Q: How does an antibody grip a site made of exposed strands, a few hydrophobic side chains, scattered charges and a loop with little bulk to hold? That is the problem posed by this PqqD family protein from Pseudomonadota.

The target sequence is: MNLTDRVAIPAQVMARQVGKETVILDLASGTYFGLDPVGARIWILLSEGKTVGEICRTMLDEYEVEPAPLEKDVLSLLQTLERQGLVKIEAA

The starting antibody Fv is: VH: QVQLVQSGAEVKKPGASVKVSCKAFGYTFTRSLLHWVRQAPGQGLEWVGWIVSDYELPRYAQKFQGRVTMTRDTSISTAYMELSRLRSDDTAVYYCARPYKLDGKISYSWGQGTMVTVSS VL: DIQMTQSPSSVSASVGDRVTIACQASQYIGKLLNWYQQRPGKAPQLLIYKASNLGSGVPSRFSGSGSGTDFTLTINSLQPEDFATYYCQQLNFDSGTFGGGTKLEIK

A model of the two together, with the target as the first chain:
């Protein structure tokens, strides 16, 4: 997974914001995945078509965190979402 | 596998309310919607609504808006559907149902059904 | 609301026959459609999800096809246990409407 990669959301996957969290529902399976407030913000950014690198840069501007831990957390979340079939990682 | 056990049959008068429970037994990693579906005698299936259980985020069929409430108590693994201002055409078997993943495929667990009879 | 129309409302067939059941949505639903089987006196059971995927433990003689508004459930080589009522269901975030059902009876 490269910082220039983009993230696609399958057509059957829907999101709803609940407070500061986001519920990601896969309508095909009827199953869901919950995102805490940080994950919810990452979801918004990927929904806007940002690259992995753009997501990380935006998150660094918005949160008081070190670059390396943040990048690791973003990549880990995206890999988890891909493994669950909730996103598809696309090379630029 | 998750087993769903529902509360027993109820007889109600028009204008009353009924609250049906659906208790989950067993183990699953799958987080999924819980559906409520009813079936009047001799008739087809009718979707009442669902709830995103962990967030208590319900969606109701338009026909039931304002009369149905779906809730849950996670401490006892139990979901509830309450239907108010009952009328005779609410007589039906009410089912709870949830999908789960098994061997990379989808399956559904259904409760045994709860007969609700509304009569004078 | 999205409306789901099933046809036929009933069909008679013999063991070994091939049966086709149709379901039509009132508007575009992509592939977000499930098929269920209900035997008399029992709760429904999932057959097909996302228009064409077999549910867990479902025999391969069942198949689903279609996209958009027109969907088909096919049963190849009908077995005695297949005499039941079949329902389609559309799925979106706000609703889960069922079709009217198709009763499959032994000839």
């Amino acid at each position: 997974m490269n910082l220039t990669d983009r993230v696609a959301i399958p057509a059957q996957v829907m999101a709803r914001q609940v407070g500061k969290e986001t519920v990601i529902l896969d309508l095909a399976s009827g199953t869901y995945f919950g995102l805490d407030p940080v994950g919810a913000r990452i979801w918004i950014l990927l929904s806007e078509g940002k690259t992995v690198g753009e997501i990380c840069r935006t998150m660094l501007d918005e949160y008081e965190v070190e670059p390396a831990p943040l990048e690791k957390d973003v990549l880990s979340l995206l890999q988890t979402l891909e493994r669950q079939g909730l996103v598809k990682i696309e090379a630029a | 596998q998750v087993q769903l056990v529902q509360s027993g049959a109820e007889v109600k008068k028009p204008g009353a309310s009924v609250k049906v429970s659906c208790k989950a037994f067993g183990y699953t990693f799958t987080r999924s919607l819980l559906h409520w579906v009813r079936q009047a005698p001799g008739q087809g299936l009718e979707w009442v609504g669902w709830i995103v259980s962990d967030y208590e985020l319900p969606r109701y069929a338009q026909k039931f808006q304002g009369r149905v409430t779906m809730t849950r108590d996670t401490s006892i693994s139990t979901a509830y559907m309450e239907l108010s201002r009952l009328r005779s055409d609410d007589t039906a078997v009410y089912y709870c149902a949830r999908p789960y993943k098994l061997d990379g495929k989808i399956s559904y667990s259904w409760g045994q059904g709860t007969m609700v009879t509304v009569s004078s | 609301d999205i409306q789901m129309t099933q046809s036929p409302s009933s069909v008679s067939a013999s063991v070994g026959d091939r049966v086709t059941i149709a379901c039509q949505a009132s508007q575009y639903i992509g592939k977000l459609l499930n098929w269920y089987q209900q035997r008399p006196g029992k709760a429904p059971q999932l057959l097909i999800y996302k228009a064409s995927n077999l549910g867990s433990g479902v025999p391969s003689r069942f198949s689903g096809s279609g996209s958009g508004t027109d969907f088909t459930l096919t049963i190849n080589s009908l077995q005695p246990e297949d005499f039941a009522t079949y329902y389609c269901q559309q799925l979106n975030f706000d609703s889960g409407t069922f079709g009217g059902g198709t009763k499959l009876e032994i000839k």

A: It can pair with backbone, cover nonpolar surface and match charges, and each trial compares a variant with the baseline, the best design so far. All structures and binding changes here are computed predictions, unconfirmed by measurement. H: and L: mark the antibody's heavy and light chains, and unprefixed residues belong to the target. Numbering runs sequentially along each chain.

Q: Trial 1 is L:Leu32Ile, in CDR-L1. Is the prediction better, worse or a tie?

A: A tie, so leucine stays. Both isomers lie against target Gln12, Leu27 and Ala28, which suggests that the position of the branch matters little here.

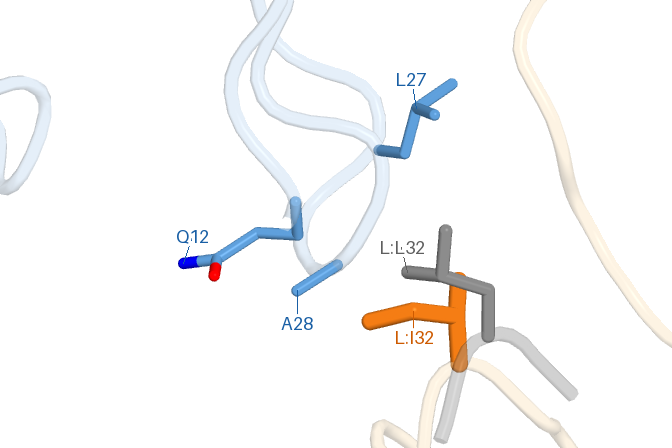
L:Leu32Ile beside target Gln12, Leu27 and Ala28, with the old side chain gray, the new one orange and target residues blue. In every panel, a dashed line is a polar contact in that particular model; only those that persist from model to model count as bonds in the text.

Q: Can H:Leu33Glu/H:Ile106Leu/L:Phe93Tyr be expected to out-bind the baseline?

A: No, it falls short. In the baseline, H:Leu33 covers target Leu25 and Gly30 and forms a backbone hydrogen bond with Gly30. H:Ile106 meets Ser29, while L:Phe93 spans Met14, Arg16 and Leu25. The variant cannot be placed reliably. A carboxylate beside nonpolar Leu25 could be costly, but the three effects cannot be separated.

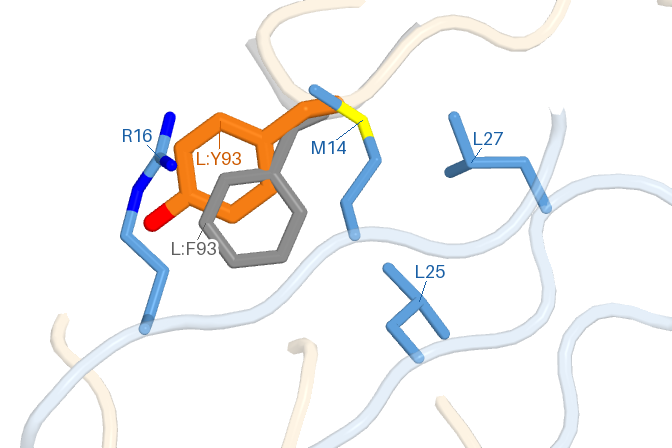
L:Phe93Tyr, overlaid on the baseline pose, with target Met14, Arg16, Leu25 and Leu27.

Q: How does predicted affinity change with H:Leu33Arg/H:Ser53Gly/L:Asn92Pro?

A: It falls. H:Ser53 originally only grazes target Tyr32, as L:Asn92 does Leu27, and the new contacts are uncertain. Again a charge replaces the leucine over Leu25, though glycine and proline could also alter their loops.

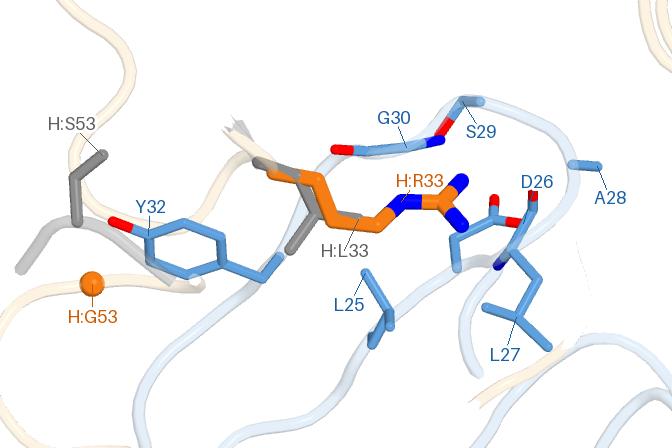
H:Leu33Arg/H:Ser53Gly, overlaid on the baseline pose, with target Leu25 through Gly30 and Tyr32.

Q: Which predicted tag fits H:Leu33Phe/H:Ser53Thr/L:Leu91Trp: better, worse or tie?

A: Worse, with no dependable binding geometry. All three side chains grow, including L:Leu91, which starts in faint contact with target Leu27. Phenylalanine keeps the position over Leu25 nonpolar, so crowding is one possible explanation.

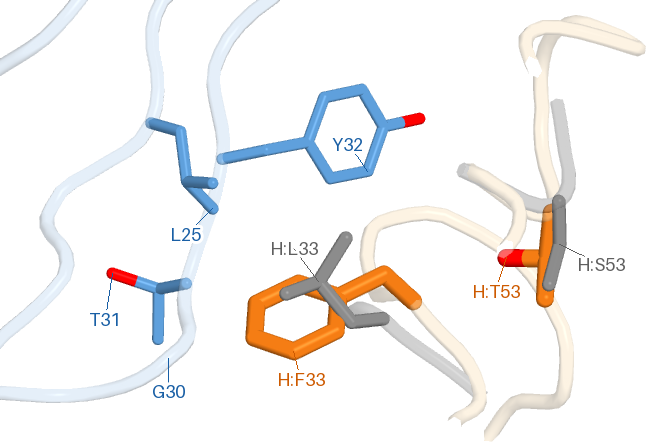
H:Leu33Phe/H:Ser53Thr near target Leu25, Gly30, Thr31 and Tyr32.

Q: Can H:Ser53Arg alone out-bind the baseline in the model?

A: No, it falls short. Serine's glancing contact with target Tyr32 gives way to an uncertain pose. A long, charged side chain seems ill suited to this spot in CDR-H2.

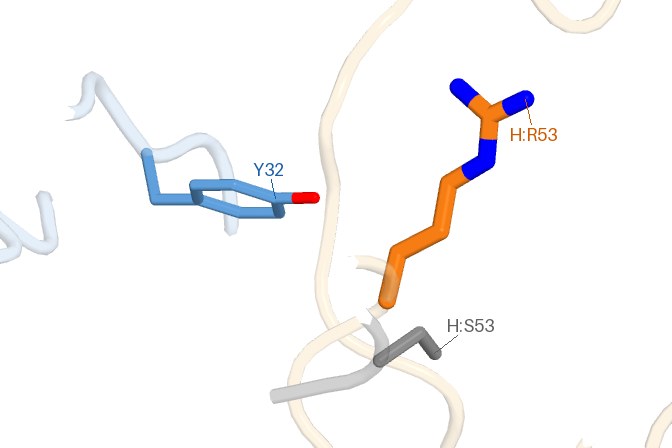
H:Ser53Arg beside target Tyr32.

Q: What happens to predicted affinity with H:Ser32Phe/H:Leu33Phe/H:Pro99Glu?

A: It falls. The original residues gather around one short stretch of the target: H:Ser32 at Thr31, H:Leu33 at Leu25 and Gly30, and H:Pro99 at Gly30. Two aromatic rings and a charge may obstruct that close approach, but the variant's placement is too doubtful to tell.

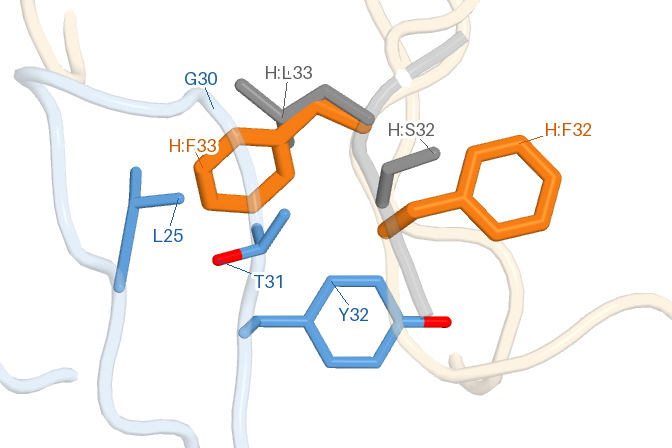
H:Ser32Phe/H:Leu33Phe, overlaid on the baseline pose, with target Leu25, Gly30, Thr31 and Tyr32.

Q: Is H:Ser53Pro predicted to be better, worse or a tie?

A: Better, and it becomes the baseline. Where serine only brushes target Tyr32, proline rests against it. Its compact ring offers nonpolar surface to the aromatic side chain and may also steady the loop by restricting backbone rotation.

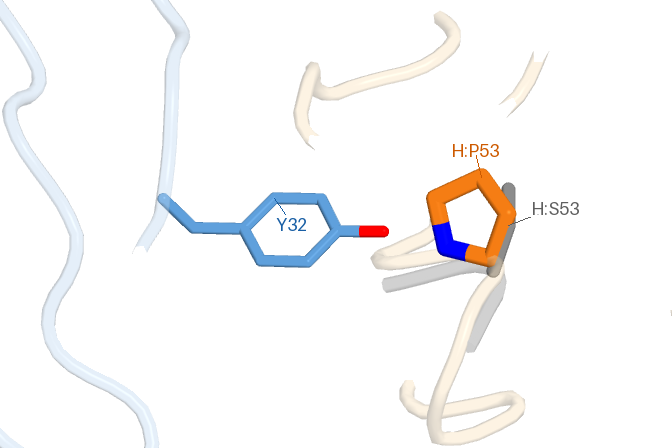
H:Ser53Pro beside target Tyr32.

Q: Is H:Arg59Tyr predicted to out-bind this baseline?

A: No, it ties, so arginine stays. The substitution removes a positive charge near target Arg16 and adds a hydrogen bond and packing with that residue. These contacts look favorable and do not explain the tie.

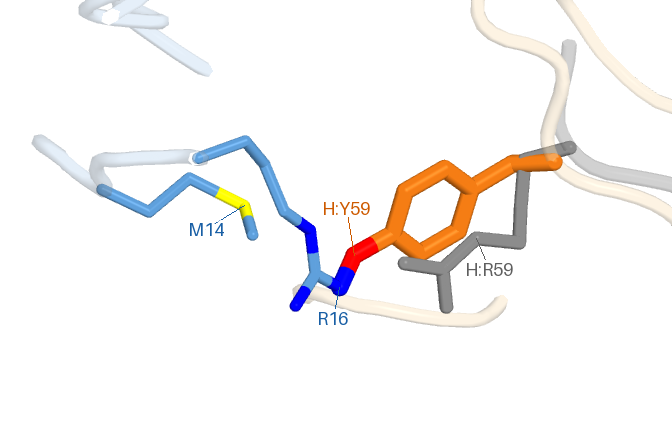
H:Arg59Tyr with target Met14 and Arg16.

Q: Describe the change in predicted affinity from H:Pro53Met.

A: It falls sharply. Proline's fit against target Tyr32 is replaced by a complex with no trustworthy arrangement. Methionine is nonpolar too, so proline's shape or rigidity probably matters more than hydrophobicity alone.

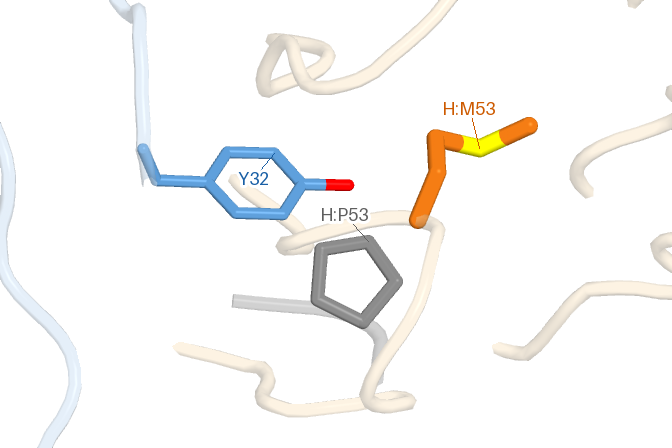
H:Pro53Met beside target Tyr32.

Q: Tag the prediction for H:Ser32Tyr/H:Val52Leu/H:Leu57Phe: better, worse or tie?

A: Better by a wide margin, and all three substitutions enter the baseline. H:Tyr32 covers target Gly30 as well as Thr31. H:Leu52 keeps valine's contact with target Tyr32, and H:Phe57 settles against Val18, which leucine hardly reaches.

Nearby, H:Thr30 gains a backbone hydrogen bond to target Tyr32, H:Tyr55 gains a hydrogen bond to Glu21, and H:Pro99 trades Gly30 for Ala28. H:Asp54 loses one hydrogen bond to target Tyr32, and L:Leu32 leaves Leu27. The larger side chains plausibly fill the interface more fully, but none can take the credit alone.

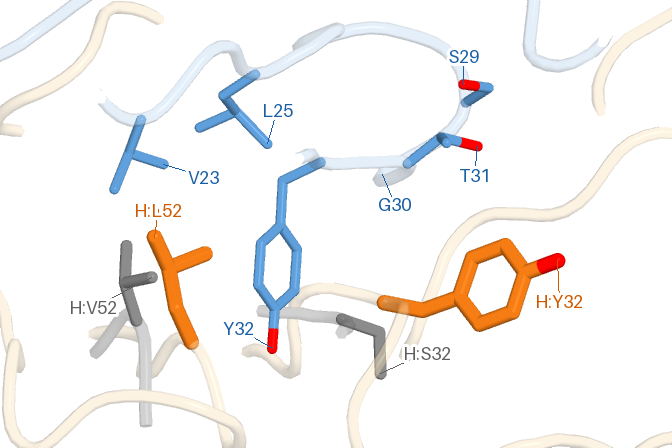
H:Ser32Tyr/H:Val52Leu with target Val23, Leu25 and Ser29 through Tyr32.

Q: Can H:Tyr55Arg be expected to out-bind the updated baseline?

A: No, it ties, and tyrosine stays. Arginine turns the hydrogen bond with target Glu21 into a salt bridge and still touches Tyr32, but gives up Val23. The charge pairing may simply offset the lost nonpolar contact.

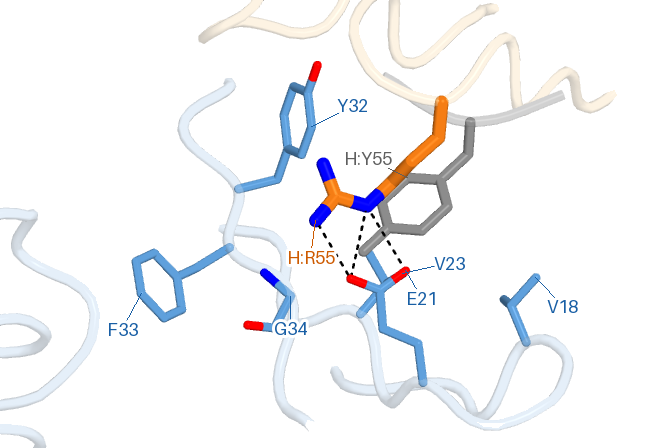
H:Tyr55Arg with target Val18, Glu21, Val23 and Tyr32.

Q: How does predicted affinity respond to H:Arg31Pro?

A: It falls. Proline keeps the backbone hydrogen bond with target Tyr32 and adds packing there. H:Asp54 regains its hydrogen bond to that residue, while H:Thr30 loses its own. Proline may constrain CDR-H1 unfavorably, though the contacts give no clear answer.

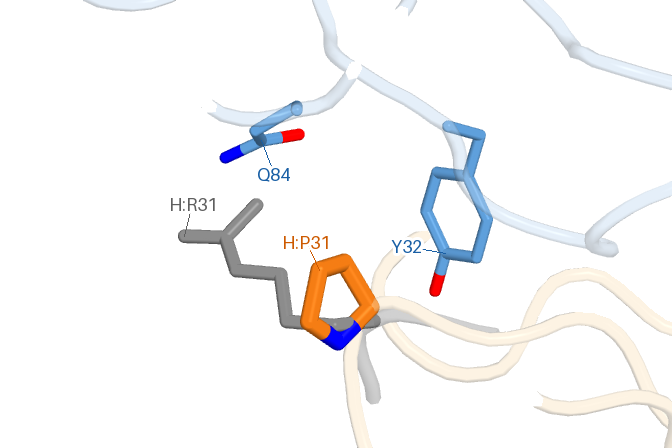
H:Arg31Pro with target Tyr32 and Gln84.

Q: Does H:Tyr32Leu come out better, worse or tied in the prediction?

A: Worse. Tyrosine lies across target Gly30 and Thr31, whereas leucine only skims Ser29 through Tyr32, and H:Pro99 loses Ala28. A broad, flat ring seems to cover this shallow stretch better than a branched chain.

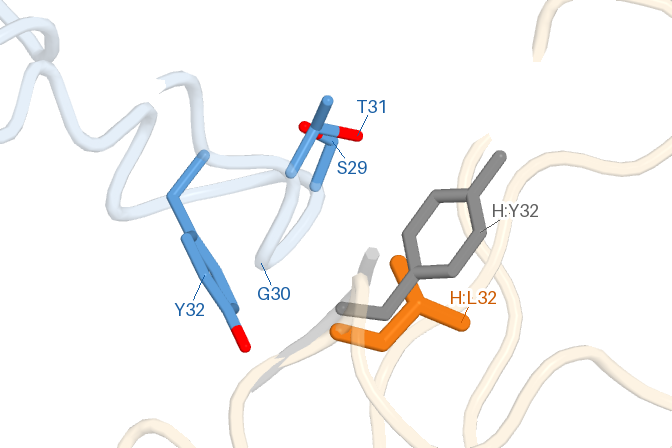
H:Tyr32Leu with target Ser29, Gly30, Thr31 and Tyr32.

Q: Can L:Asp94Leu out-bind the baseline in the model?

A: No, it falls short. This CDR-L3 aspartate forms a salt bridge with target Arg16, and leucine finds no lasting contact in its place. As the only substitution, it points to a useful role for that charge pair.

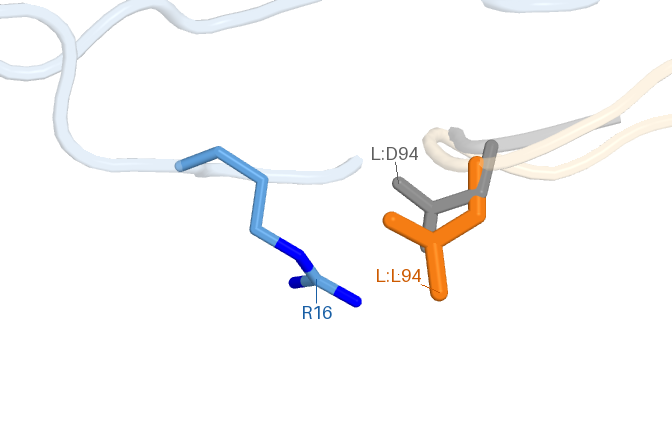
L:Asp94Leu beside target Arg16.

Q: What does H:Arg31Ala do to predicted affinity?

A: It holds steady, and the baseline is kept. Arginine bonds to target Tyr32 through its backbone, while alanine makes only light contact with Gly30, Thr31 and Tyr32. The long side chain appears dispensable, though it is unclear why the looser contact carries no evident cost.

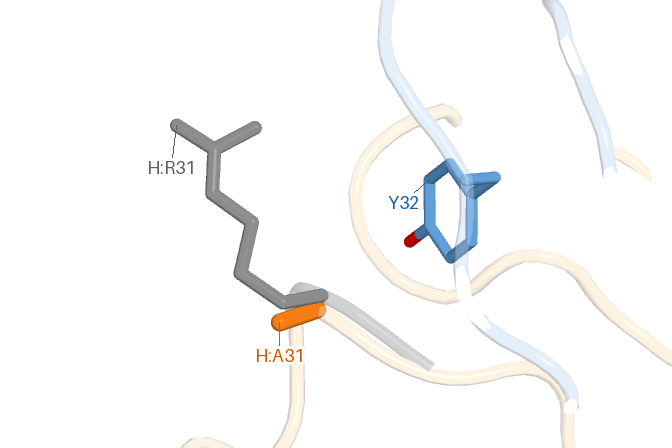
H:Arg31Ala beside target Tyr32.

Q: Better, worse or tie: what is predicted for H:Thr30Trp/H:Asp54Ile/H:Ile106Met?

A: Worse. The first two positions keep their backbone hydrogen bonds to target Tyr32, H:Ile54 still leans on it, and methionine retains Ala28 and Ser29. Only the contact between H:Lys101 and Ser29 disappears, so the contacts explain little of the decline.

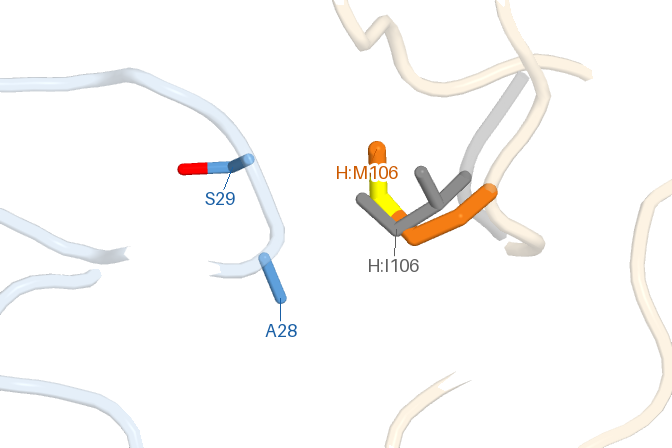
H:Ile106Met with target Ala28 and Ser29.

Q: Is H:Tyr32Leu/H:Tyr55Ile/H:Pro99Phe expected to out-bind the baseline?

A: No, it falls far short. Both tyrosine replacements scarcely reach the target, giving up the Glu21 hydrogen bond and close contact with Val23, Gly30, Thr31 and Tyr32. H:Phe99 keeps Ser29 but loses Ala28. H:Ile106 also loses Ala28 and L:Phe93 loses Met14, although L:Leu32 recovers Leu27. H:Tyr32Leu is already unfavorable alone, and the other substitutions appear to deepen the loss.

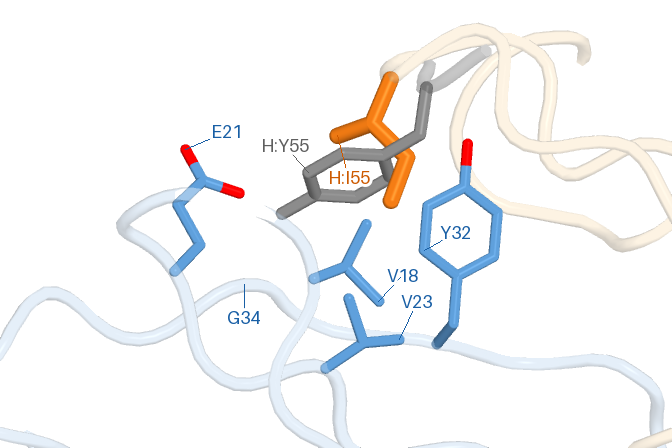
H:Tyr55Ile with target Val18, Glu21, Val23 and Tyr32.

Q: Describe the change in predicted affinity from H:Thr30Arg/H:Tyr55Ile/H:Ile106Leu.

A: It falls. H:Arg30 preserves the backbone bond to target Tyr32, but H:Ile55 holds only Val23, losing Glu21 and Tyr32, and H:Leu106 holds Ser29 without Ala28. Contacts also lapse between H:Pro99 and Ala28, H:Lys101 and Ser29, and L:Lys50 and Gln12, while L:Leu32 regains Leu27. Thinner coverage is a plausible cause, with no single substitution isolated.

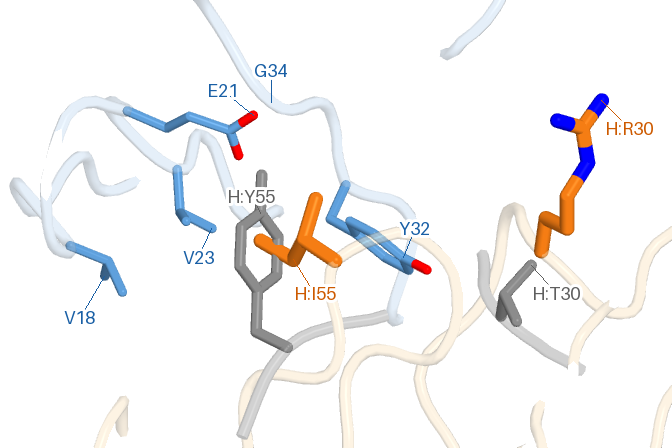
H:Thr30Arg/H:Tyr55Ile with target Val18, Glu21, Val23 and Tyr32.

Q: Which design is best overall?

A: The one carrying H:Ser32Tyr/H:Val52Leu/H:Ser53Pro/H:Leu57Phe. Its predicted binding is far better than that of the starting design, and its interface is modelled with moderate confidence.

Its sequence is: VH: QVQLVQSGAEVKKPGASVKVSCKAFGYTFTRYLLHWVRQAPGQGLEWVGWILPDYEFPRYAQKFQGRVTMTRDTSISTAYMELSRLRSDDTAVYYCARPYKLDGKISYSWGQGTMVTVSS VL: DIQMTQSPSSVSASVGDRVTIACQASQYIGKLLNWYQQRPGKAPQLLIYKASNLGSGVPSRFSGSGSGTDFTLTINSLQPEDFATYYCQQLNFDSGTFGGGTKLEIK

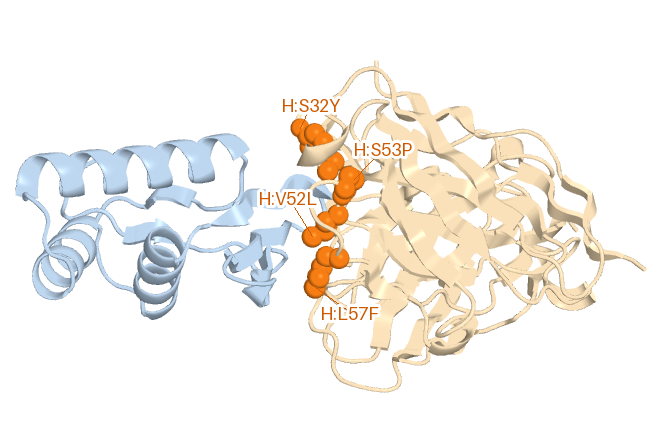
The whole final complex, with the target pale blue, the binder pale orange and the side chains that differ from the start as orange spheres.

Q: What does this target want from a binder?

A: The predictions favor close coverage of target Gly30 through Tyr32. H:Thr30, H:Arg31, H:Leu33 and H:Asp54 supply backbone hydrogen bonds there. Around them, the preferred side chains are a flat ring at H:Tyr32, a compact, rigid one at H:Pro53, and nonpolar ones at H:Leu33, H:Leu52 and H:Phe57, though the evidence for those three comes only from combined substitutions.

H:Tyr55 reaches both Glu21 and target Tyr32, a job arginine can also do. H:Pro99 and H:Ile106 cover Ala28 and Ser29, aromatic L:Phe93 spreads across the strands, and acidic L:Asp94 pairs with Arg16.

The predictions argue against long side chains in place of H:Pro53, proline in place of H:Arg31, and leucine in place of H:Tyr32 or L:Asp94. More tentatively, they disfavor charge or extra bulk at H:Leu33 and isoleucine at H:Tyr55. An added hydrogen bond or salt bridge does not by itself raise predicted affinity, so the favored course is to improve the fit while keeping the existing contacts.